The target is a cation transporter from Deferribacterales, possibly a single domain of it.

Target sequence: MLEDLIAAKKYVTVAHHVEGRIRLKVDPSVVKDPVSKKLEHISSSLPGVLDTRVNIMARSVVIRYDPNIIDPKTFEKLITTKDTEVCREILKRYEDTYLQS

Starting antibody Fv, numbered sequentially along each chain: VH: DVQLQESGPSLVKPSQTLSLTCSVTGDSVTNGLWSWIRKFPGNRLEYMGYVFYSGRIYYNPSLKSRISITRDTSKNQYYLDLNSVTTEDTATYYCANGQTFYWGQGTLVTVSA VL: DIVLTQSPATLSVTPGNSVSLSCRASQSVRQYLHWYQQKSHESPRLLIKAADSLESGIPSRFSGSGSGTDFTLSINSVETEDFGMYFCQQNVKLPWTFGGGTKLEIK

All structures and binding effects here are predicted by computer, not measured.

Problem: Is the heavy Ser54→Gly variant a stronger or weaker predicted binder than the starting design, our first reference?

Solution: A weaker one. In CDR-H2, serine hydrogen-bonds to Glu95 on a target helix. Glycine lacks the hydroxyl, and the variant finds no reliable pose.

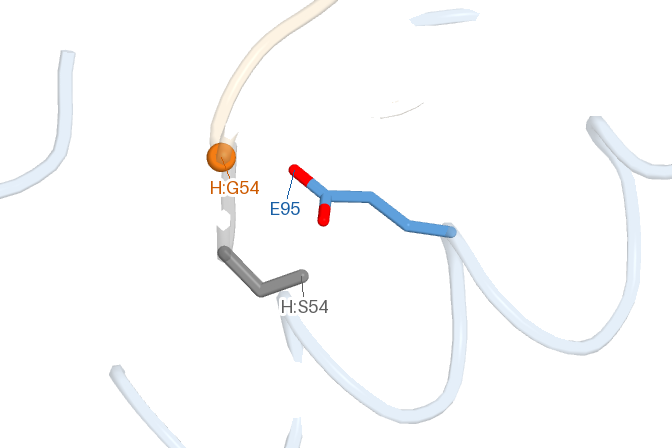
Heavy Ser54→Gly beside target Glu95, with the old side chain gray, the new orange and the target blue. Only one of the repeated predictions is pictured each time, with dashes for its possible hydrogen bonds; the text follows the consensus of the predictions, so the two can differ.

Problem: True or false: light Arg30→Leu with light Asn91→Met is predicted to favor binding.

Solution: False; it disfavors it. The reference has a salt bridge from Arg30 (CDR-L1) to target Asp66 and a backbone hydrogen bond from Asn91 (CDR-L3) to target Tyr98. The variant's placement is uncertain, and either swap could be responsible.

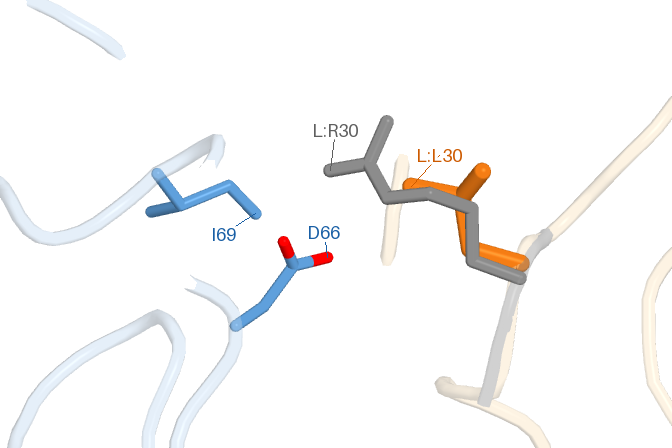
Light Arg30→Leu near target Asp66 and Ile69, overlaid on the earlier pose.

Problem: State whether light Arg30→Tyr with light Tyr32→His is favorable for predicted binding.

Solution: Favorable, and this becomes the reference. Tyr30 gives up the salt bridge and only grazes target Asp66. His32, also in CDR-L1, keeps tyrosine's packing and its hydrogen bond to Asp66, but loses the bond to target Gly48's backbone. These contacts do not explain the gain.

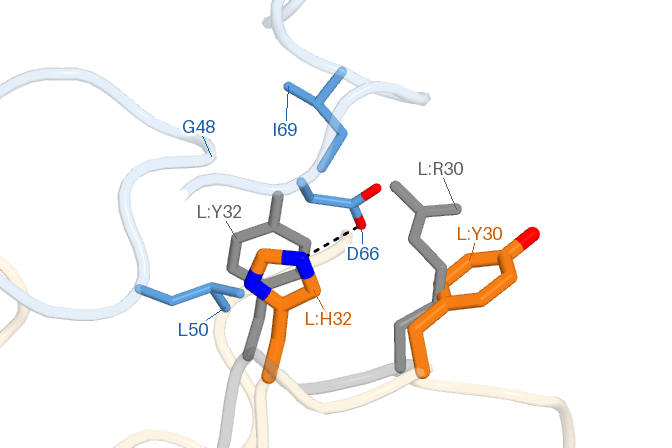
Light Tyr32→His and Arg30→Tyr with target Gly48, Leu50, Asp66 and Ile69.

Problem: With heavy Leu33→Asn and heavy Arg56→Tyr, does the modelled binder become less sticky?

Solution: Yes, far less. Leu33 (CDR-H1) only brushes target Ser45, whereas Arg56 (CDR-H2) forms salt bridges with target Glu95 and Asp96. No dependable pose emerges. Removing the positive charge may matter, though the swaps are not separated.

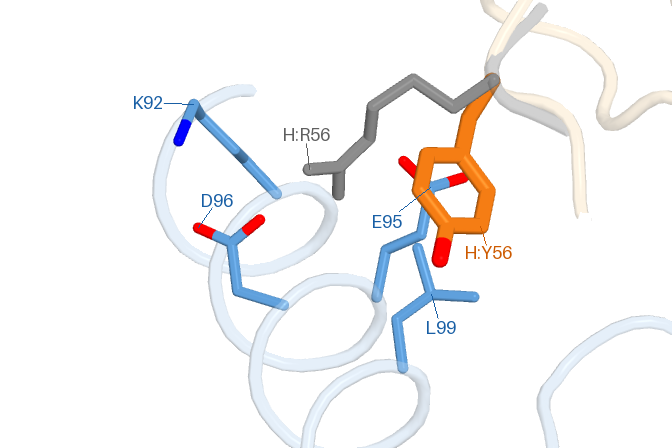
Heavy Arg56→Tyr near target Lys92, Glu95, Asp96 and Leu99, overlaid on the earlier pose.

Problem: Does light Leu94→Arg reduce predicted affinity?

Solution: Yes, it seems to decrease. In CDR-L3, leucine rests against target Tyr98 and Leu99. Arginine lies against Leu99 and Ser101 instead, and light Trp96 loses its hydrogen bond to Tyr98. This greasy patch probably prefers a compact hydrophobic partner.

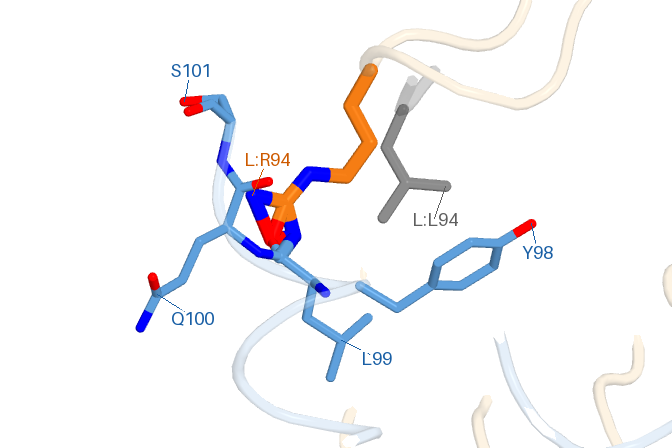
Light Leu94→Arg beside target Tyr98, Leu99 and Ser101.

Problem: Do heavy Ser54→Arg and light Val92→Thr make a stronger or weaker predicted binder?

Solution: A weaker one. The antibody docks differently: serine's hydrogen bonds to target Glu95 disappear, and arginine merely skims target Ser45. Position 92, in CDR-L3, makes only faint contact either way.

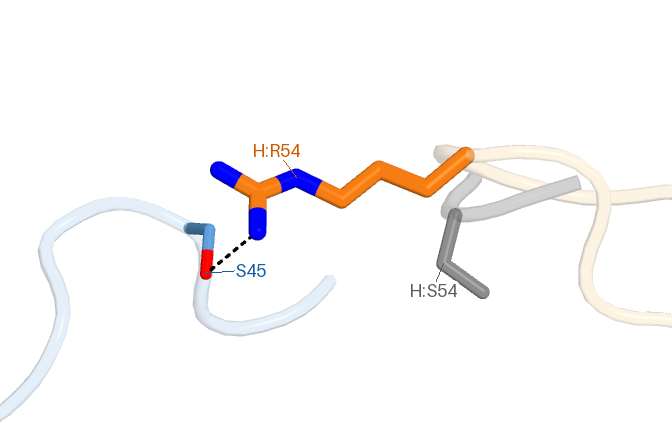
Heavy Ser54→Arg near target Ser45, with the old binder overlaid on the new pose.

Problem: True or false: light Ser53→His with light Leu94→Tyr should favor binding in the model.

Solution: False; it strongly disfavors it. Ser53 (CDR-L2) hydrogen-bonds to Arg64 on a target strand, and Leu94 covers the hydrophobic patch. The variant cannot be placed with confidence; either ring may be too bulky.

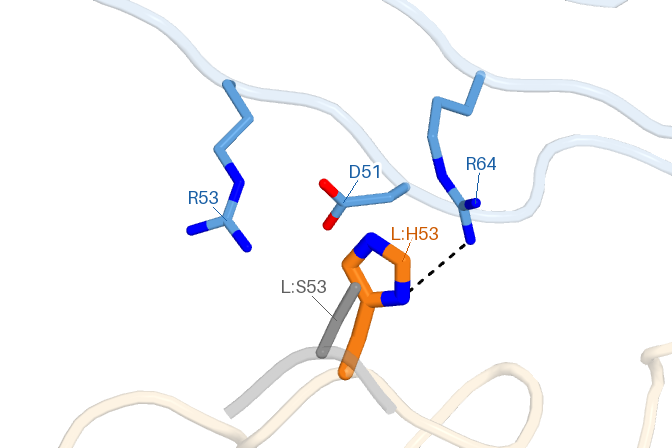
Light Ser53→His with target Asp51, Arg53 and Arg64.

Problem: State whether heavy Tyr53→Leu is favorable for predicted binding.

Solution: It looks neutral, so the reference stays. In CDR-H2, leucine retains tyrosine's packing against target Met1 and Leu91. It loses the hydrogen bond to Leu91's backbone, while its own backbone bonds to target Glu95. Hydrophobic contact seems to matter more than the hydroxyl.

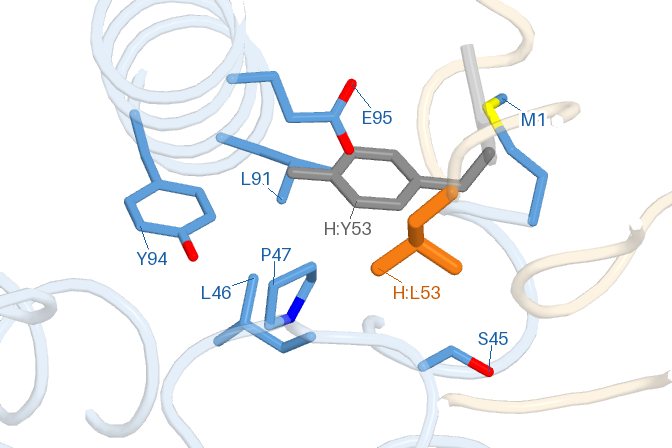
Heavy Tyr53→Leu among target Met1, Leu46, Leu91 and Glu95.

Problem: Is the heavy Ser54→Lys variant predicted to be less sticky?

Solution: Yes, much less. Lysine might seem a natural partner for target Glu95, yet no trustworthy pose results. Serine's short-range hydrogen bonding is apparently hard to reproduce with a long, charged side chain.

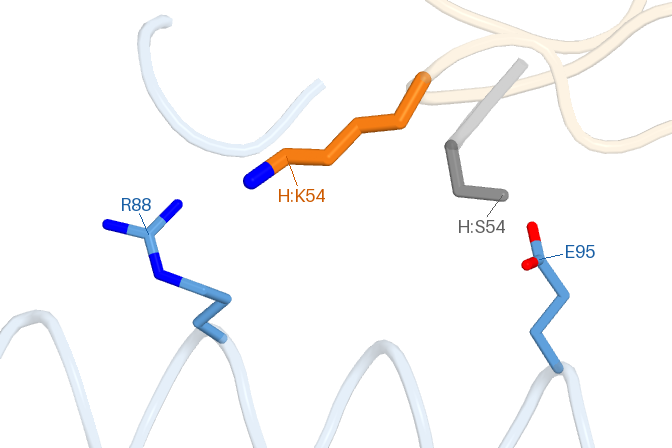
Heavy Ser54→Lys near target Arg88 and Glu95, overlaid on the earlier pose.

Problem: Does heavy Asp27→Glu with heavy Tyr53→Ile reduce computed affinity?

Solution: No, it seems steady, and the reference is unchanged. In CDR-H1, Glu27 loses aspartate's salt bridge to target Lys38 and leans on target His41 instead of hydrogen-bonding to it. Ile53 keeps contact with target Leu46 and Leu91, again suggesting that an aliphatic side chain suffices.

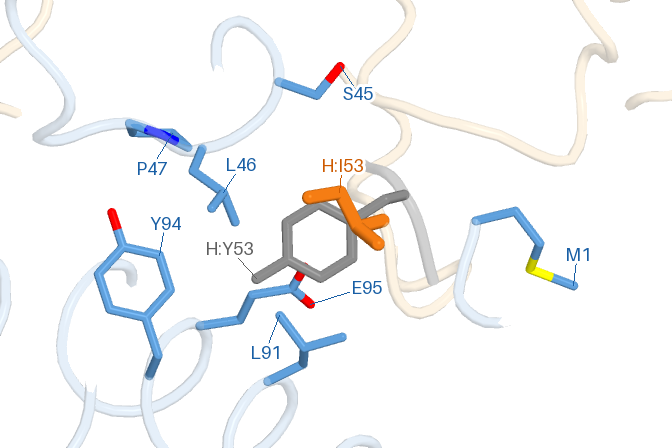
Heavy Tyr53→Ile among target Met1, Leu46, Leu91 and Glu95.

Problem: Which describes heavy Ser54→Asp with light Leu94→His: stronger or weaker predicted binding?

Solution: Far weaker, with no settled pose. Aspartate would put a negative charge beside target Glu95, and histidine a polar ring against target Tyr98 and Leu99. Either could account for the loss.

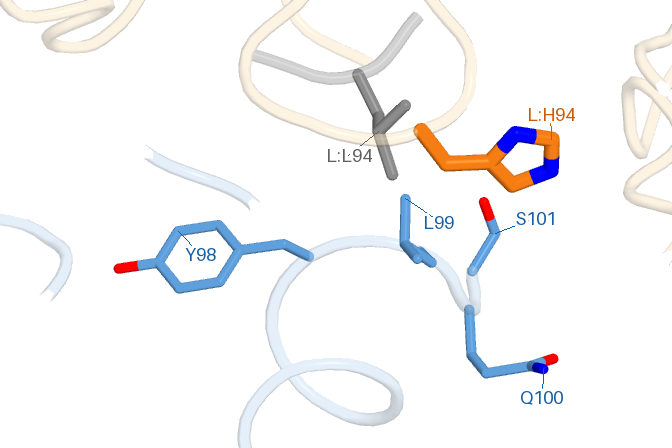
Light Leu94→His beside target Tyr98, Leu99 and Ser101.

Problem: True or false: light Tyr30→Arg is expected to favor binding.

Solution: True, by a large margin, and it becomes the reference. Where tyrosine hardly reaches target Asp66, arginine restores the salt bridge and also lies against Asn68 in the same loop. The design now differs from the start only by light His32, so that swap earns the credit for the earlier gain.

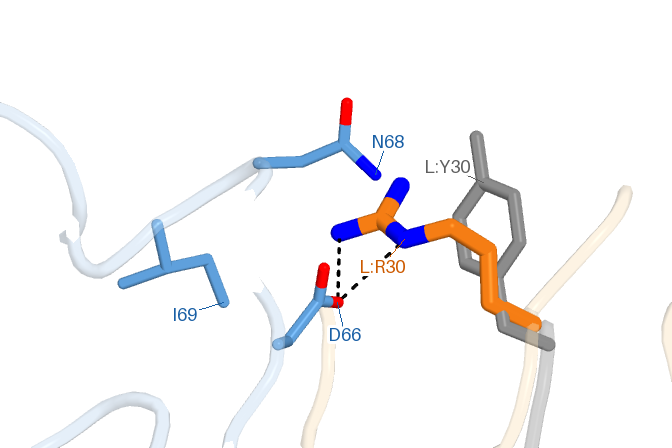
Light Tyr30→Arg with target Asp66, Asn68 and Ile69.

Problem: State whether light His32→Asn with light Leu94→Arg is favorable for modelled binding.

Solution: Unfavorable. Asn32 keeps the hydrogen bond to target Asp66 but no longer packs against it. Arg94 adds hydrogen bonds to the target backbone from Thr97 to Leu99, and to Ser101. Extra polar contacts need not help, perhaps because burying a charge is costly.

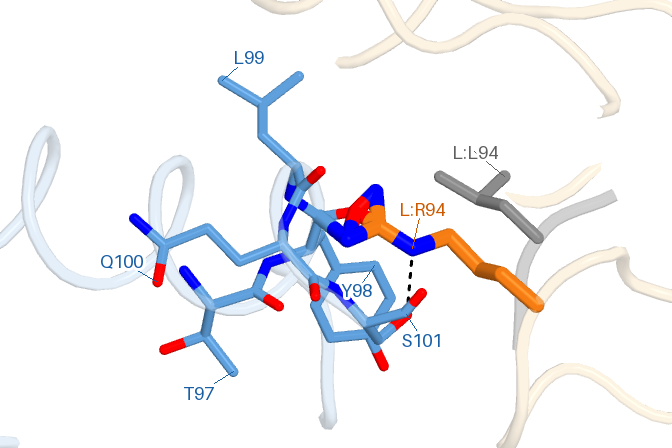
Light Leu94→Arg along target Thr97 to Ser101.

Problem: With heavy Asn31→Trp and light Val92→Met, is the binder predicted to become less sticky?

Solution: No, stickier, and both swaps enter the reference. In CDR-H1, Trp31 trades asparagine's hydrogen bonds with target Met1 and Asp4 for packing against target Leu2, Arg88 and Leu91. Met92 turns a marginal contact into a backbone hydrogen bond with target Tyr98. Burying the large ring plausibly helps, but neither swap is tested alone.

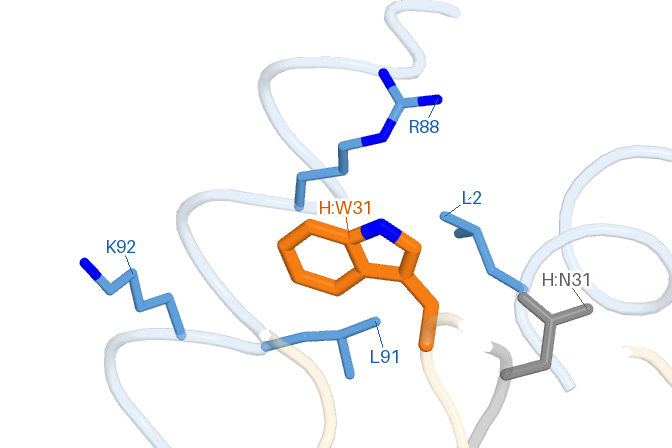
Heavy Asn31→Trp near target Leu2, Arg88 and Leu91, with the old binder overlaid on the new pose.

Problem: Does heavy Asp27→Asn with heavy Arg56→Phe reduce predicted affinity?

Solution: Yes, it seems to fall. Asn27 loses the hydrogen bonds to target Met1 and His41. Phe56 preserves packing against target Glu95 and Leu99 but cannot form the salt bridge to Asp96. Either loss may contribute.

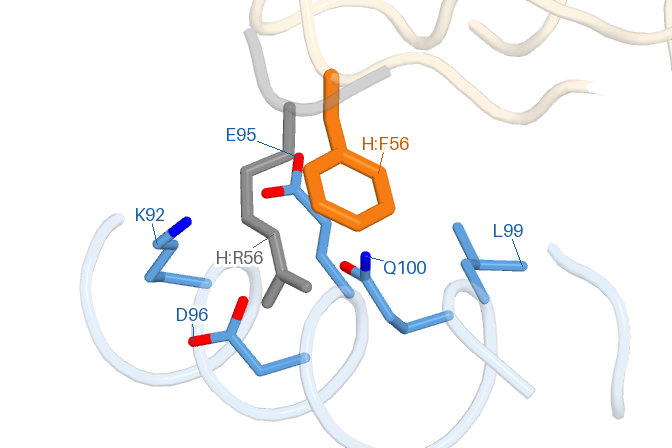
Heavy Arg56→Phe beside target Glu95, Asp96, Leu99 and Gln100.

Problem: Is the variant with heavy Thr100→Pro and light Met92→Ala a stronger or weaker predicted binder?

Solution: A far weaker one. Ala92 loses the backbone bond to target Tyr98. Heavy position 100 has no lasting target contact before or after, though proline might distort CDR-H3. The share of each swap is unknown.

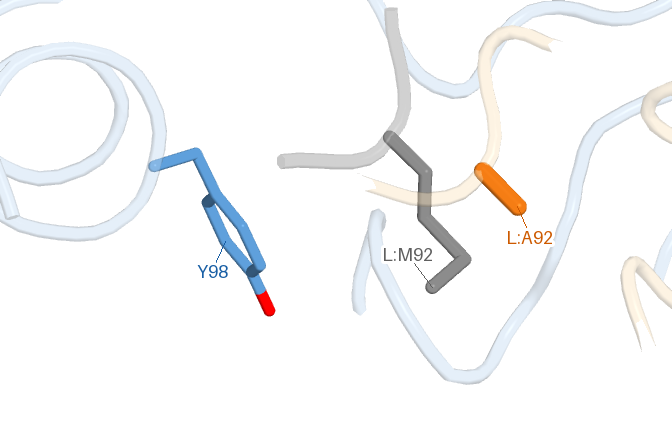
Light Met92→Ala near target Tyr98.

The best design carries heavy Asn31→Trp, light Tyr32→His and light Val92→Met, and is predicted to bind far better than the start.

Final sequence: VH: DVQLQESGPSLVKPSQTLSLTCSVTGDSVTWGLWSWIRKFPGNRLEYMGYVFYSGRIYYNPSLKSRISITRDTSKNQYYLDLNSVTTEDTATYYCANGQTFYWGQGTLVTVSA VL: DIVLTQSPATLSVTPGNSVSLSCRASQSVRQHLHWYQQKSHESPRLLIKAADSLESGIPSRFSGSGSGTDFTLSINSVETEDFGMYFCQQNMKLPWTFGGGTKLEIK

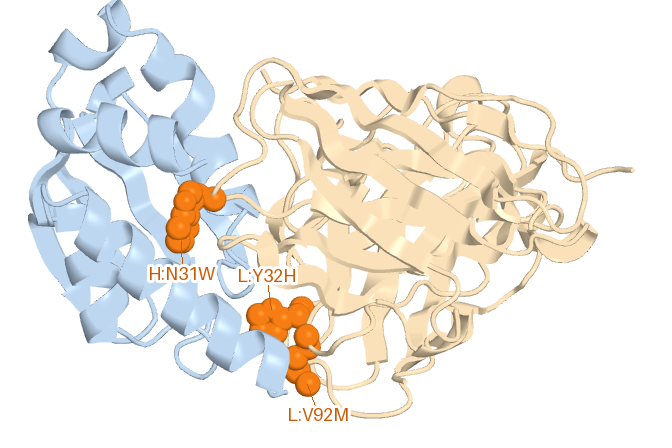
The final complex, with the target pale blue, the binder pale orange and the side chains that differ from the start as orange spheres.

Along the target helix bearing Glu95 to Leu99, the predictions favor a small hydroxyl at heavy Ser54, a positive charge at heavy Arg56 and a compact hydrophobic group at light Leu94. Heavy position 53 accepts tyrosine, leucine or isoleucine against target Leu91. Heavy Trp31 and light Met92 are favored as a pair. At the target's Asp66 loop, the preferred partners are light Arg30 for the salt bridge and light His32 for packing and hydrogen bonding.

The predictions argue against glycine or charged residues at heavy 54, arginine at light 94, and giving up light Arg30. More tentatively, since these swaps come only in pairs, they discourage rings at heavy 56, light 53 and light 94, and proline at heavy 100.